# Antibody Fv design against a betaproteobacterial hexulose-6-phosphate synthase

The surface covered by this antibody Fv comprised helical segments near the target's N-terminus, an exposed loop with its flanking strands, and the C-terminal tail. The target sequence, possibly a single domain, was annotated as hexulose-6-phosphate synthase from Betaproteobacteria. All structures and binding effects here were computed, and none was measured in a laboratory.

Target: MSKRQKRLERFLAIPKDFRWDELVTVMEDLGFDLDQSGGGSHGHFVLRTDPDKVIATYRPHPNGIMYSVQIKETVKKLKELGVLK

Starting Fv: VH: QVHLVQSGSELKKPGASVKVSCKASGYTGTNFVIKWVRQAPGQGLEWMGWITSYKGRPAYAQGFTGRFVFSLDTSVDTAFLEISSLKTEDTGIYYCATLSRSSDSDSSDDYRYVEVWGRGTLVTVSS VL: QSVLTQPPSASGTPGQSVNISCSGSSSNIGYLAVYWYQQLPGTAPKLLIYRYDSRASGVPDRFSGSKSDTSASLAISGLRSEDEADYYCATFDIDTQRFLFGGGTKLTVL

Predicted structure:
Amino acid sequence: MSKRQKRLERFLAIPKDFRWDELVTVMEDLGFDLDQSGGGSHGHFVLRTDPDKVIATYRPHPNGIMYSVQIKETVKKLKELGVLK
Amino acid sequence: QVHLVQSGSELKKPGASVKVSCKASGYTGTNFVIKWVRQAPGQGLEWMGWITSYKGRPAYAQGFTGRFVFSLDTSVDTAFLEISSLKTEDTGIYYCATLSRSSDSDSSDDYRYVEVWGRGTLVTVSS
Amino acid sequence: QSVLTQPPSASGTPGQSVNISCSGSSSNIGYLAVYWYQQLPGTAPKLLIYRYDSRASGVPDRFSGSKSDTSASLAISGLRSEDEADYYCATFDIDTQRFLFGGGTKLTVL
Repeated sequence: MSKRQKRLERFLAIPKDFRWDELVTVMEDLGFDLDQSGGGSHGHFVLRTDPDKVIATYRPHPNGIMYSVQIKETVKKLKELGVLK
Repeated sequence: QVHLVQSGSELKKPGASVKVSCKASGYTGTNFVIKWVRQAPGQGLEWMGWITSYKGRPAYAQGFTGRFVFSLDTSVDTAFLEISSLKTEDTGIYYCATLSRSSDSDSSDDYRYVEVWGRGTLVTVSS
Repeated sequence: QSVLTQPPSASGTPGQSVNISCSGSSSNIGYLAVYWYQQLPGTAPKLLIYRYDSRASGVPDRFSGSKSDTSASLAISGLRSEDEADYYCATFDIDTQRFLFGGGTKLTVL
């Protein structure tokens, strides 16, 4: 099983210790770029094959550990956008 | 509302080049995105790659990283596929496709899939 | 060979149901969306199903999609002669970072 596949499986398990940098990496694996041009903790993931499809995101303060609800919402949007089954 | 109009059929000899166009009309998205798909005679569909006006980046599937070049002219909403050093195995129909939103999709939850395809451009390569 | 495996042909009679399978792997269908396309003779492909079970705009309810583990299935109920076409599954593969088409299934309506 590849590193990309392992990261995806971990993400989908909604782990309690999932870091911001792990989220960015798995979203890049799924074909998104992170856009933080606003300079704060907020940004959005932009789908490379359809850049009008975006997922709003923010870096959790202070530890960069994702809240489970953020992961769940991201998974829900990935399904709605037709990326995940 | 979005329509993709592709250029007409091409008859070429091996070693020549061809440039296929794909013009979008009625496109209202922030970014112009075109996917390219090839279909050899009697064969299935083959993903070639895509190009987007977002940062102007083409992406090519494996096997299409050499003689195949995607480009955009956003001033006329037109994408191009150029194939150099044509081979007889390049014979086939070349489709362009894009996504379009439904007319009532104002929210992120209303991203209904409307996928628009051009009618295809037949490229025939024979001696 | 294609990573996505479909039967090369399928058949049914008007009014019946038919299923077309698509076998993939854990790097694609196992987690990622599956798309189904219809290609009527002499025409461009048309998107039928996205995600795995969501119908594209204008697609009638008799077309439905499903999944199981690393496989997907397209079901066509109330089969009609105009459904005679080639059908392709498609998905993204996270390992190779490319979009894949299945080999296609020629559906004949007898």

H: and L: mark the binder's heavy and light chains, and unprefixed residues belong to the target. Numbering is sequential along each chain. Each round was built on and compared with the working design, the best up to that point.

## 1. H:Tyr27 and H:Tyr54

H:p.Tyr27Phe with H:p.Tyr54Arg left predicted affinity about the same. In CDR-H2, H:Arg54 lay against Val46 and Pro51, as the tyrosine had, and added a salt bridge to Asp35. Exposed charge pairs often gain little, because both partners must shed water. H:27 made no lasting contact with either side chain. The starting Fv remained the working design.

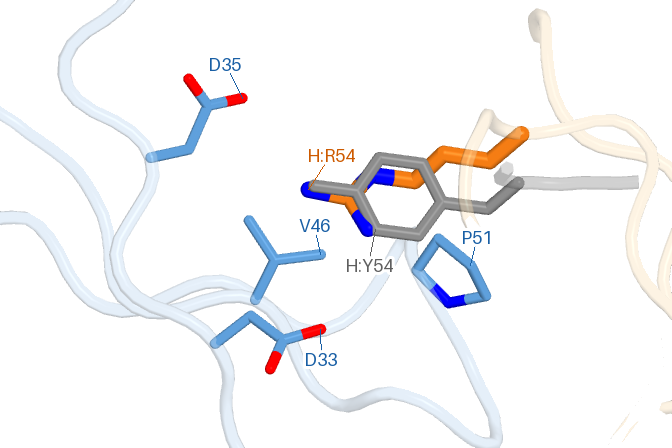
H:p.Tyr54Arg near Asp35, Val46 and Pro51, with the old side chain gray, the new one orange and target residues blue. The close-ups each come from a single predicted structure, whose polar contacts are dashed; only those that persist from model to model count as bonds in the text.

## 2. H:Asn31 and L:Gln97

H:p.Asn31Arg and L:p.Gln97Tyr were together predicted to weaken binding. H:Arg31 stayed against Pro51 and added a hydrogen bond to its backbone. In CDR-L3, L:Tyr97 traded the glutamine's hydrogen bond to the Asp29 backbone for bonds to Arg48 and the Glu28 backbone. These added contacts did not account for the decline, and the pair was dropped.

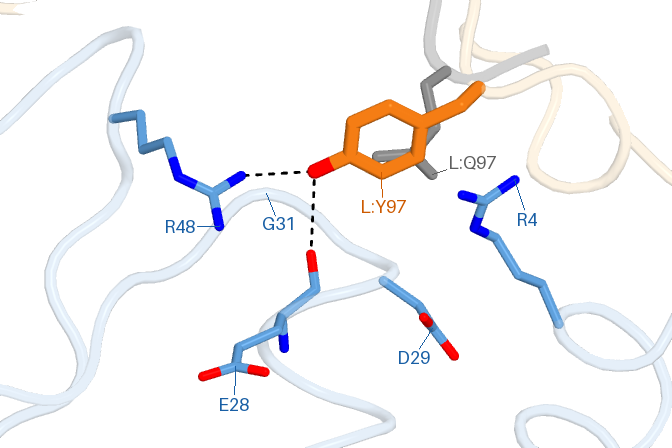
L:p.Gln97Tyr with Arg4, Glu28, Asp29 and Arg48.

## 3. H:Asn31 and L:Ser26

Computed binding hardly moved with H:p.Asn31Ile and L:p.Ser26Tyr. Isoleucine rested on Pro51 just as asparagine had. L:Tyr26 lost the serine's hydrogen bond to Gln5 and only grazed that residue, suggesting that the bond was dispensable. Neither replacement was kept.

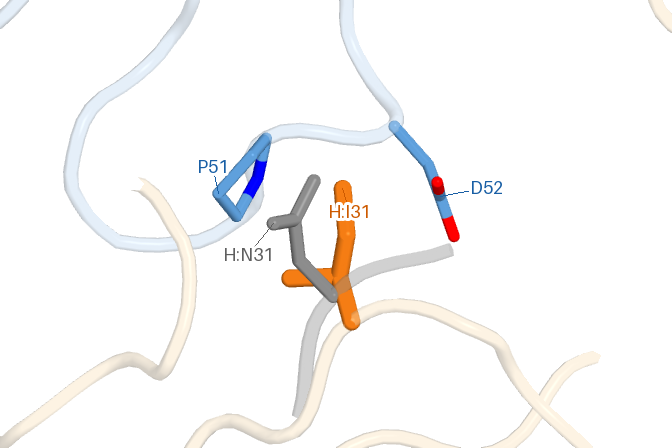
H:p.Asn31Ile beside Pro51 and Asp52.

## 4. H:Arg112 and L:Gly30

With H:p.Arg112Tyr and L:p.Gly30Arg, predicted affinity was higher. H:112 in CDR-H3 had no stable target contact before or after, and L:Arg30 in CDR-L1 kept the glycine's backbone hydrogen bond to Lys85. Nearby, L:Ser27 and L:Asp95 gained contacts with Gln5. The benefit may have come indirectly through loop shape, and could not be assigned to either replacement. Both entered the working design.

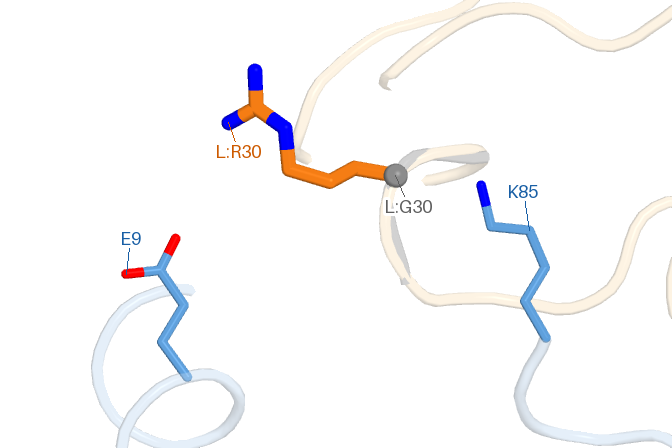
L:p.Gly30Arg with Glu9 and Lys85.

## 5. H:Tyr111 and L:Leu32

The modelled interaction got much weaker with H:p.Tyr111Asn and L:p.Leu32Gly. Neither the old nor the new residue at H:111 engaged the target steadily. L:Leu32 had lightly touched Leu8, Leu30, Val83, Leu84 and Lys85, whereas glycine brushed only Val83 and Lys85. Neighboring L:Ala33 also stopped packing against Val83. Leucine may have supported CDR-L1 over this hydrophobic patch, although losing the CDR-H3 aromatic ring could also have mattered. The variant was discarded.

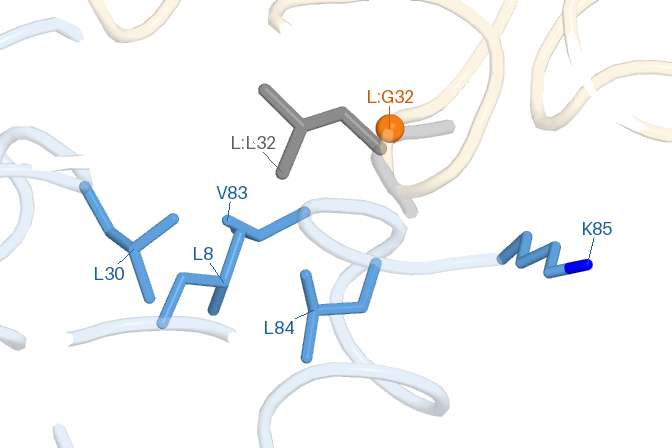
L:p.Leu32Gly among Leu8, Leu30, Val83, Leu84 and Lys85.

## 6. H:Gly29 and L:Ala33

Computed binding went down after H:p.Gly29Thr and L:p.Ala33Ser. H:29 stayed at the fringe of Asp52, while adjacent H:Thr30 lost its backbone hydrogen bond to that residue. L:Ser33 preserved the main-chain pairing with Val83 and bonded to the Gly82 backbone, but gave up the alanine's packing on Val83. A hydroxyl may have suited this close approach poorly, or threonine may have strained CDR-H1. The working design stood.

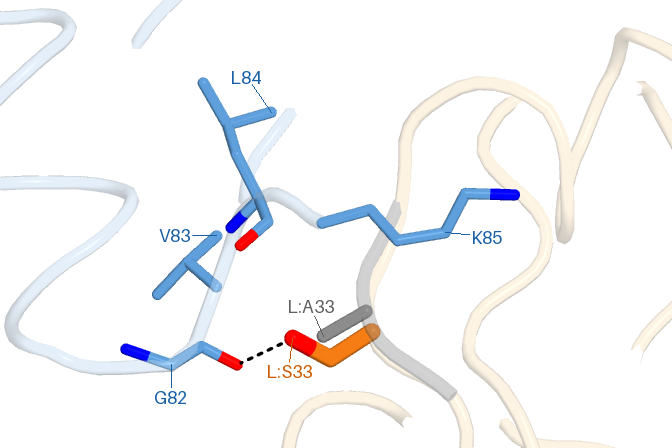
L:p.Ala33Ser next to Gly82 and Val83.

## 7. H:Tyr113 and L:Ile94

Predicted binding was essentially unchanged by H:p.Tyr113Gln and L:p.Ile94Met. Glutamine gave up the tyrosine's contact with Leu81. In CDR-L3, the longer, more flexible methionine retained Leu8 and Asp29 and also reached Arg4. A gain and a loss may have cancelled, or both may have been minor. The pair was not adopted.

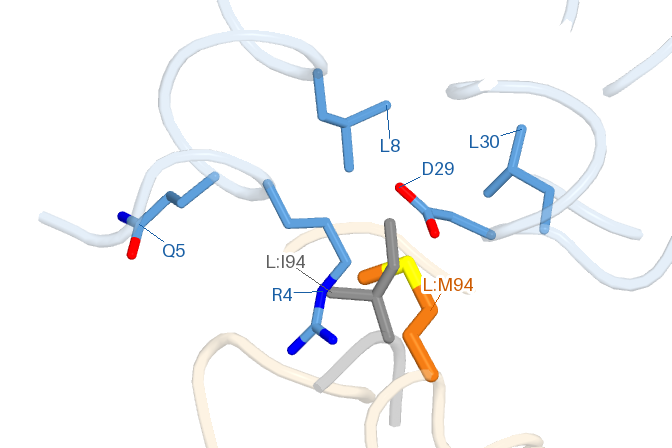
L:p.Ile94Met with Arg4, Leu8 and Asp29.

## 8. H:Arg57 and L:Ala33

H:p.Arg57Pro plus L:p.Ala33Gly gave similar predicted affinity. H:57 held no steady target contact in either form. L:Gly33 lost side-chain packing on Val83 but kept the main-chain hydrogen bond, which suggested that the alanine's methyl group was not essential. Neither replacement went forward.

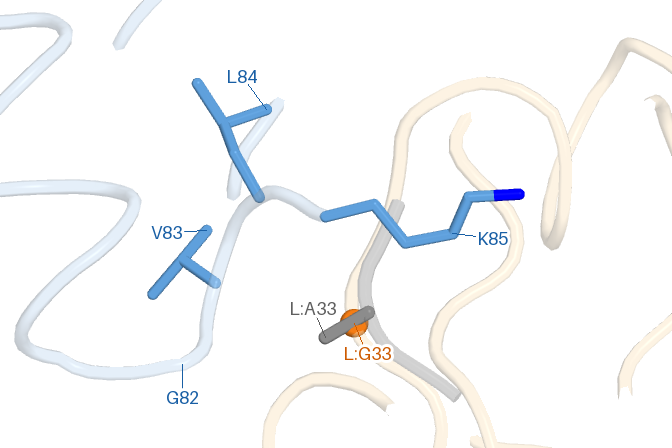
L:p.Ala33Gly alongside Gly82 and Val83.

## 9. H:Val33 and L:Ile94

H:p.Val33Thr combined with L:p.Ile94Met was predicted to strengthen binding. In CDR-H1, valine had packed against Thr49 and Pro51. Threonine, similar in shape but carrying a hydroxyl, kept Pro51 and hydrogen-bonded to Asp52, while H:Asn31 lost its contacts with both. H:Lys35 gained a salt bridge to Asp50, and L:Met94 again reached Arg4.

Since methionine had brought no net gain in round 7, a better polar match to the acidic loop was a plausible explanation, although neither replacement was tested alone. Both joined the working design.

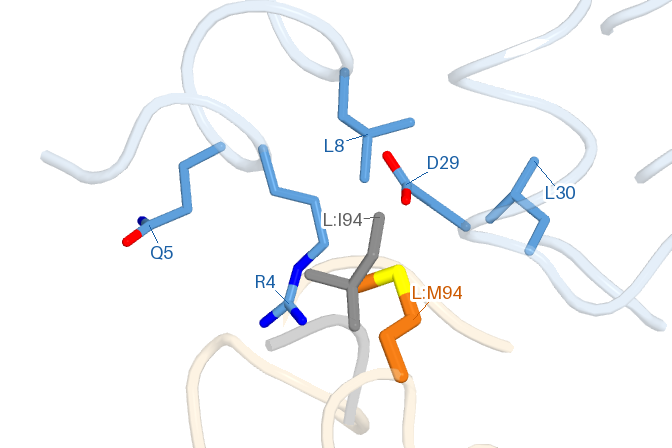
L:p.Ile94Met against Arg4, Leu8 and Asp29.

## 10. L:Ile29 and L:Tyr31

Predicted affinity was lower with L:p.Ile29Tyr and L:p.Tyr31Gln, both in CDR-L1. L:29 lost its faint contact with Lys85. L:Tyr31 had lain across Gln5, Leu8 and Glu9, hydrogen-bonding to both polar residues. Glutamine touched Leu8 and Leu12 and kept the main-chain bond to Lys85, but lost those two hydrogen bonds, a plausible cost. The H:Thr33 and H:Lys35 links to Asp52 and Asp50 also disappeared. The pair was rejected.

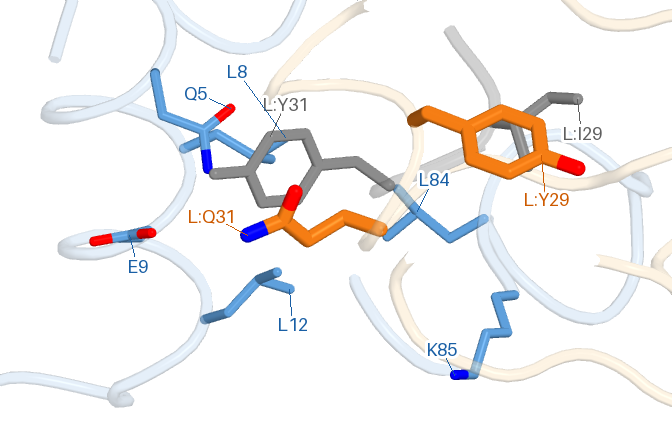
L:p.Tyr31Gln and L:p.Ile29Tyr with Gln5, Leu8, Glu9, Leu12 and Lys85.

## 11. L:Ala33 and L:Asp95

L:p.Ala33Thr and L:p.Asp95Val sent computed binding sharply down. Threonine kept the alanine's contacts with Gly82 and Val83, though its branched side chain may have been a tight fit. In CDR-L3, valine touched Gln5 and bonded to Arg4 through the backbone, but could not replace the aspartate's salt bridge to Arg4. The heavy-chain links formed in round 9 were again lost. Either replacement could have been responsible, and neither was retained.

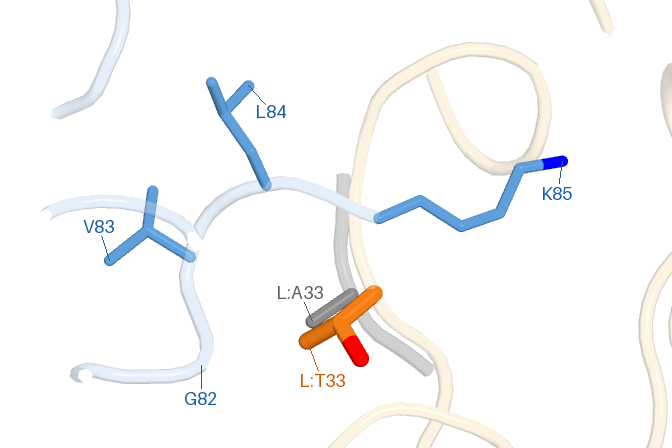
L:p.Ala33Thr facing Gly82 and Val83.

## 12. H:Tyr113 and L:Tyr31

Predicted binding was far weaker with H:p.Tyr113Arg and L:p.Tyr31Phe. H:113 lost only a glancing contact with Lys53. L:Phe31 covered Leu8, Glu9 and Leu12 but, lacking a hydroxyl, made no hydrogen bond to Gln5 or Glu9. Together with round 10, this suggested that the site needed both ring and hydroxyl. However, the new arginine may have contributed, and the H:Thr33 and H:Lys35 links also broke. The working design was unchanged.

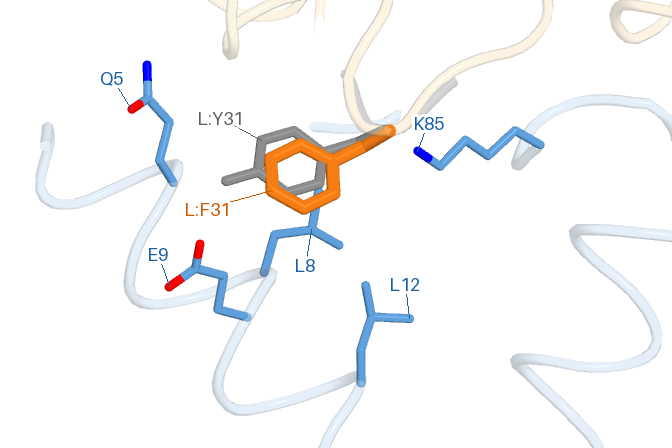
L:p.Tyr31Phe over Gln5, Leu8, Glu9 and Leu12.

## 13. L:Ser27 and L:Ala33

L:p.Ser27Ala with L:p.Ala33Leu made the modelled interaction much weaker. L:27 remained peripheral, brushing Gln5 instead of Arg4. L:Leu33 contacted Gly82, Leu84 and Lys85, but lost the main-chain pairing with Val83, and the binder shifted on the target. Leucine was probably too bulky to let the two backbones meet. This variant was set aside.

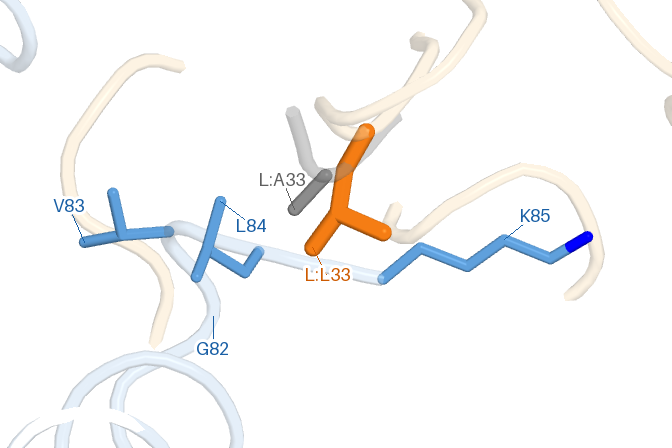
L:p.Ala33Leu with Gly82, Val83, Leu84 and Lys85.

## 14. L:Leu32 and L:Tyr35

After L:p.Leu32Glu and L:p.Tyr35Asn, predicted affinity was far lower. The complex could not be modelled reliably, so the new contacts were unknown. Glutamate would have brought a charge toward Leu30, Val83 and Leu84, and asparagine was probably too short to make the tyrosine's hydrogen bond to the Gly82 backbone. Both replacements were dropped.

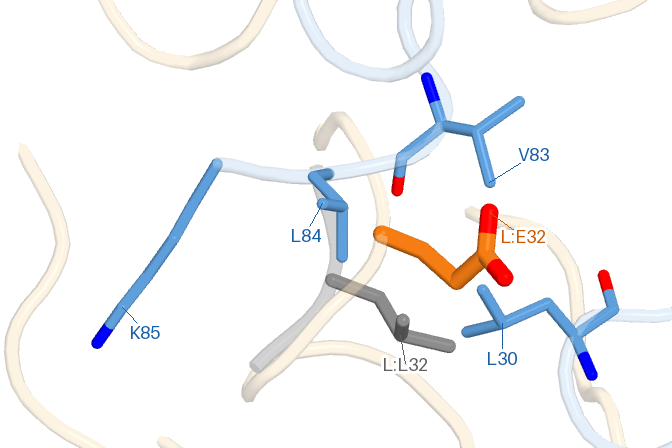
L:p.Leu32Glu, overlaid on the working design's pose, near Leu30, Val83, Leu84 and Lys85.

## 15. H:Gly29 and H:Tyr54

H:p.Gly29Tyr and H:p.Tyr54Lys made little difference to computed binding. H:29 had no persistent contact before or after. H:Tyr54 had hydrogen-bonded to Pro51 and Asp52, whereas lysine merely skimmed them and Val54. As in round 1, H:54 appeared tolerant of a long basic side chain. The pair was not carried forward.

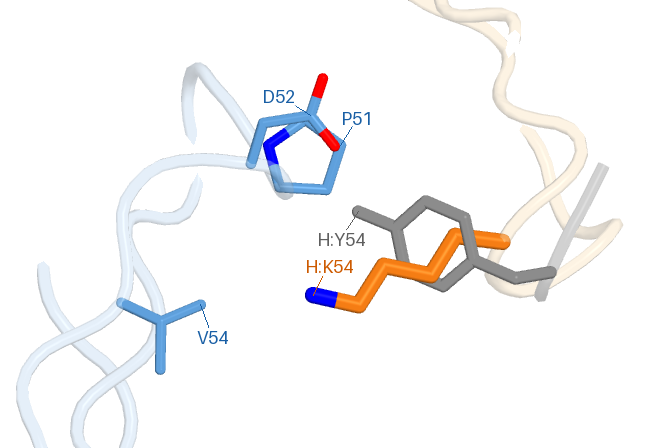
H:p.Tyr54Lys near Pro51, Asp52 and Val54.

## The resulting design

The best design was that of round 9, carrying H:p.Val33Thr, H:p.Arg112Tyr, L:p.Gly30Arg and L:p.Ile94Met. Its predicted binding was much stronger than that of the starting Fv, and its interface was modelled with confidence.

Final Fv: VH: QVHLVQSGSELKKPGASVKVSCKASGYTGTNFTIKWVRQAPGQGLEWMGWITSYKGRPAYAQGFTGRFVFSLDTSVDTAFLEISSLKTEDTGIYYCATLSRSSDSDSSDDYYYVEVWGRGTLVTVSS VL: QSVLTQPPSASGTPGQSVNISCSGSSSNIRYLAVYWYQQLPGTAPKLLIYRYDSRASGVPDRFSGSKSDTSASLAISGLRSEDEADYYCATFDMDTQRFLFGGGTKLTVL

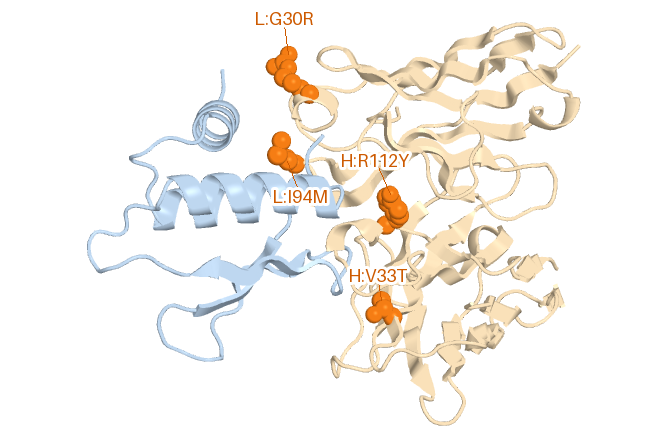
The final complex, with the target pale blue, the binder pale orange and side chains that differ from the start as orange spheres.

## What the predictions favored

Replacements always came in pairs, so preferences at single positions remained inferences. The predictions favored CDR-L1 lying close along the target's tail, with main-chain bonds from L:31 to Lys85 and from L:33 to Val83. That arrangement went with tyrosine at L:31 for Gln5 and Glu9, hydrophobic leucine at L:32, alanine or glycine at L:33, and tyrosine at L:35 for the Gly82 backbone.

In CDR-L3, the favored design placed flexible, nonpolar L:Met94 against Leu8, acidic L:Asp95 opposite Arg4, and polar L:Gln97 by Asp29 and Arg48. At the acidic loop, it used the small hydroxyl-bearing H:Thr33 for Asp52 and basic H:Lys35 for Asp50, with H:Trp50 covering Thr49 and Pro51. H:Tyr112 and L:Arg30 were favored together for unclear reasons, while H:54 was permissive.

The predictions argued against anything larger than alanine at L:33, glycine or glutamate at L:32, and giving up the L:Tyr31 hydroxyl or the L:Asp95 charge.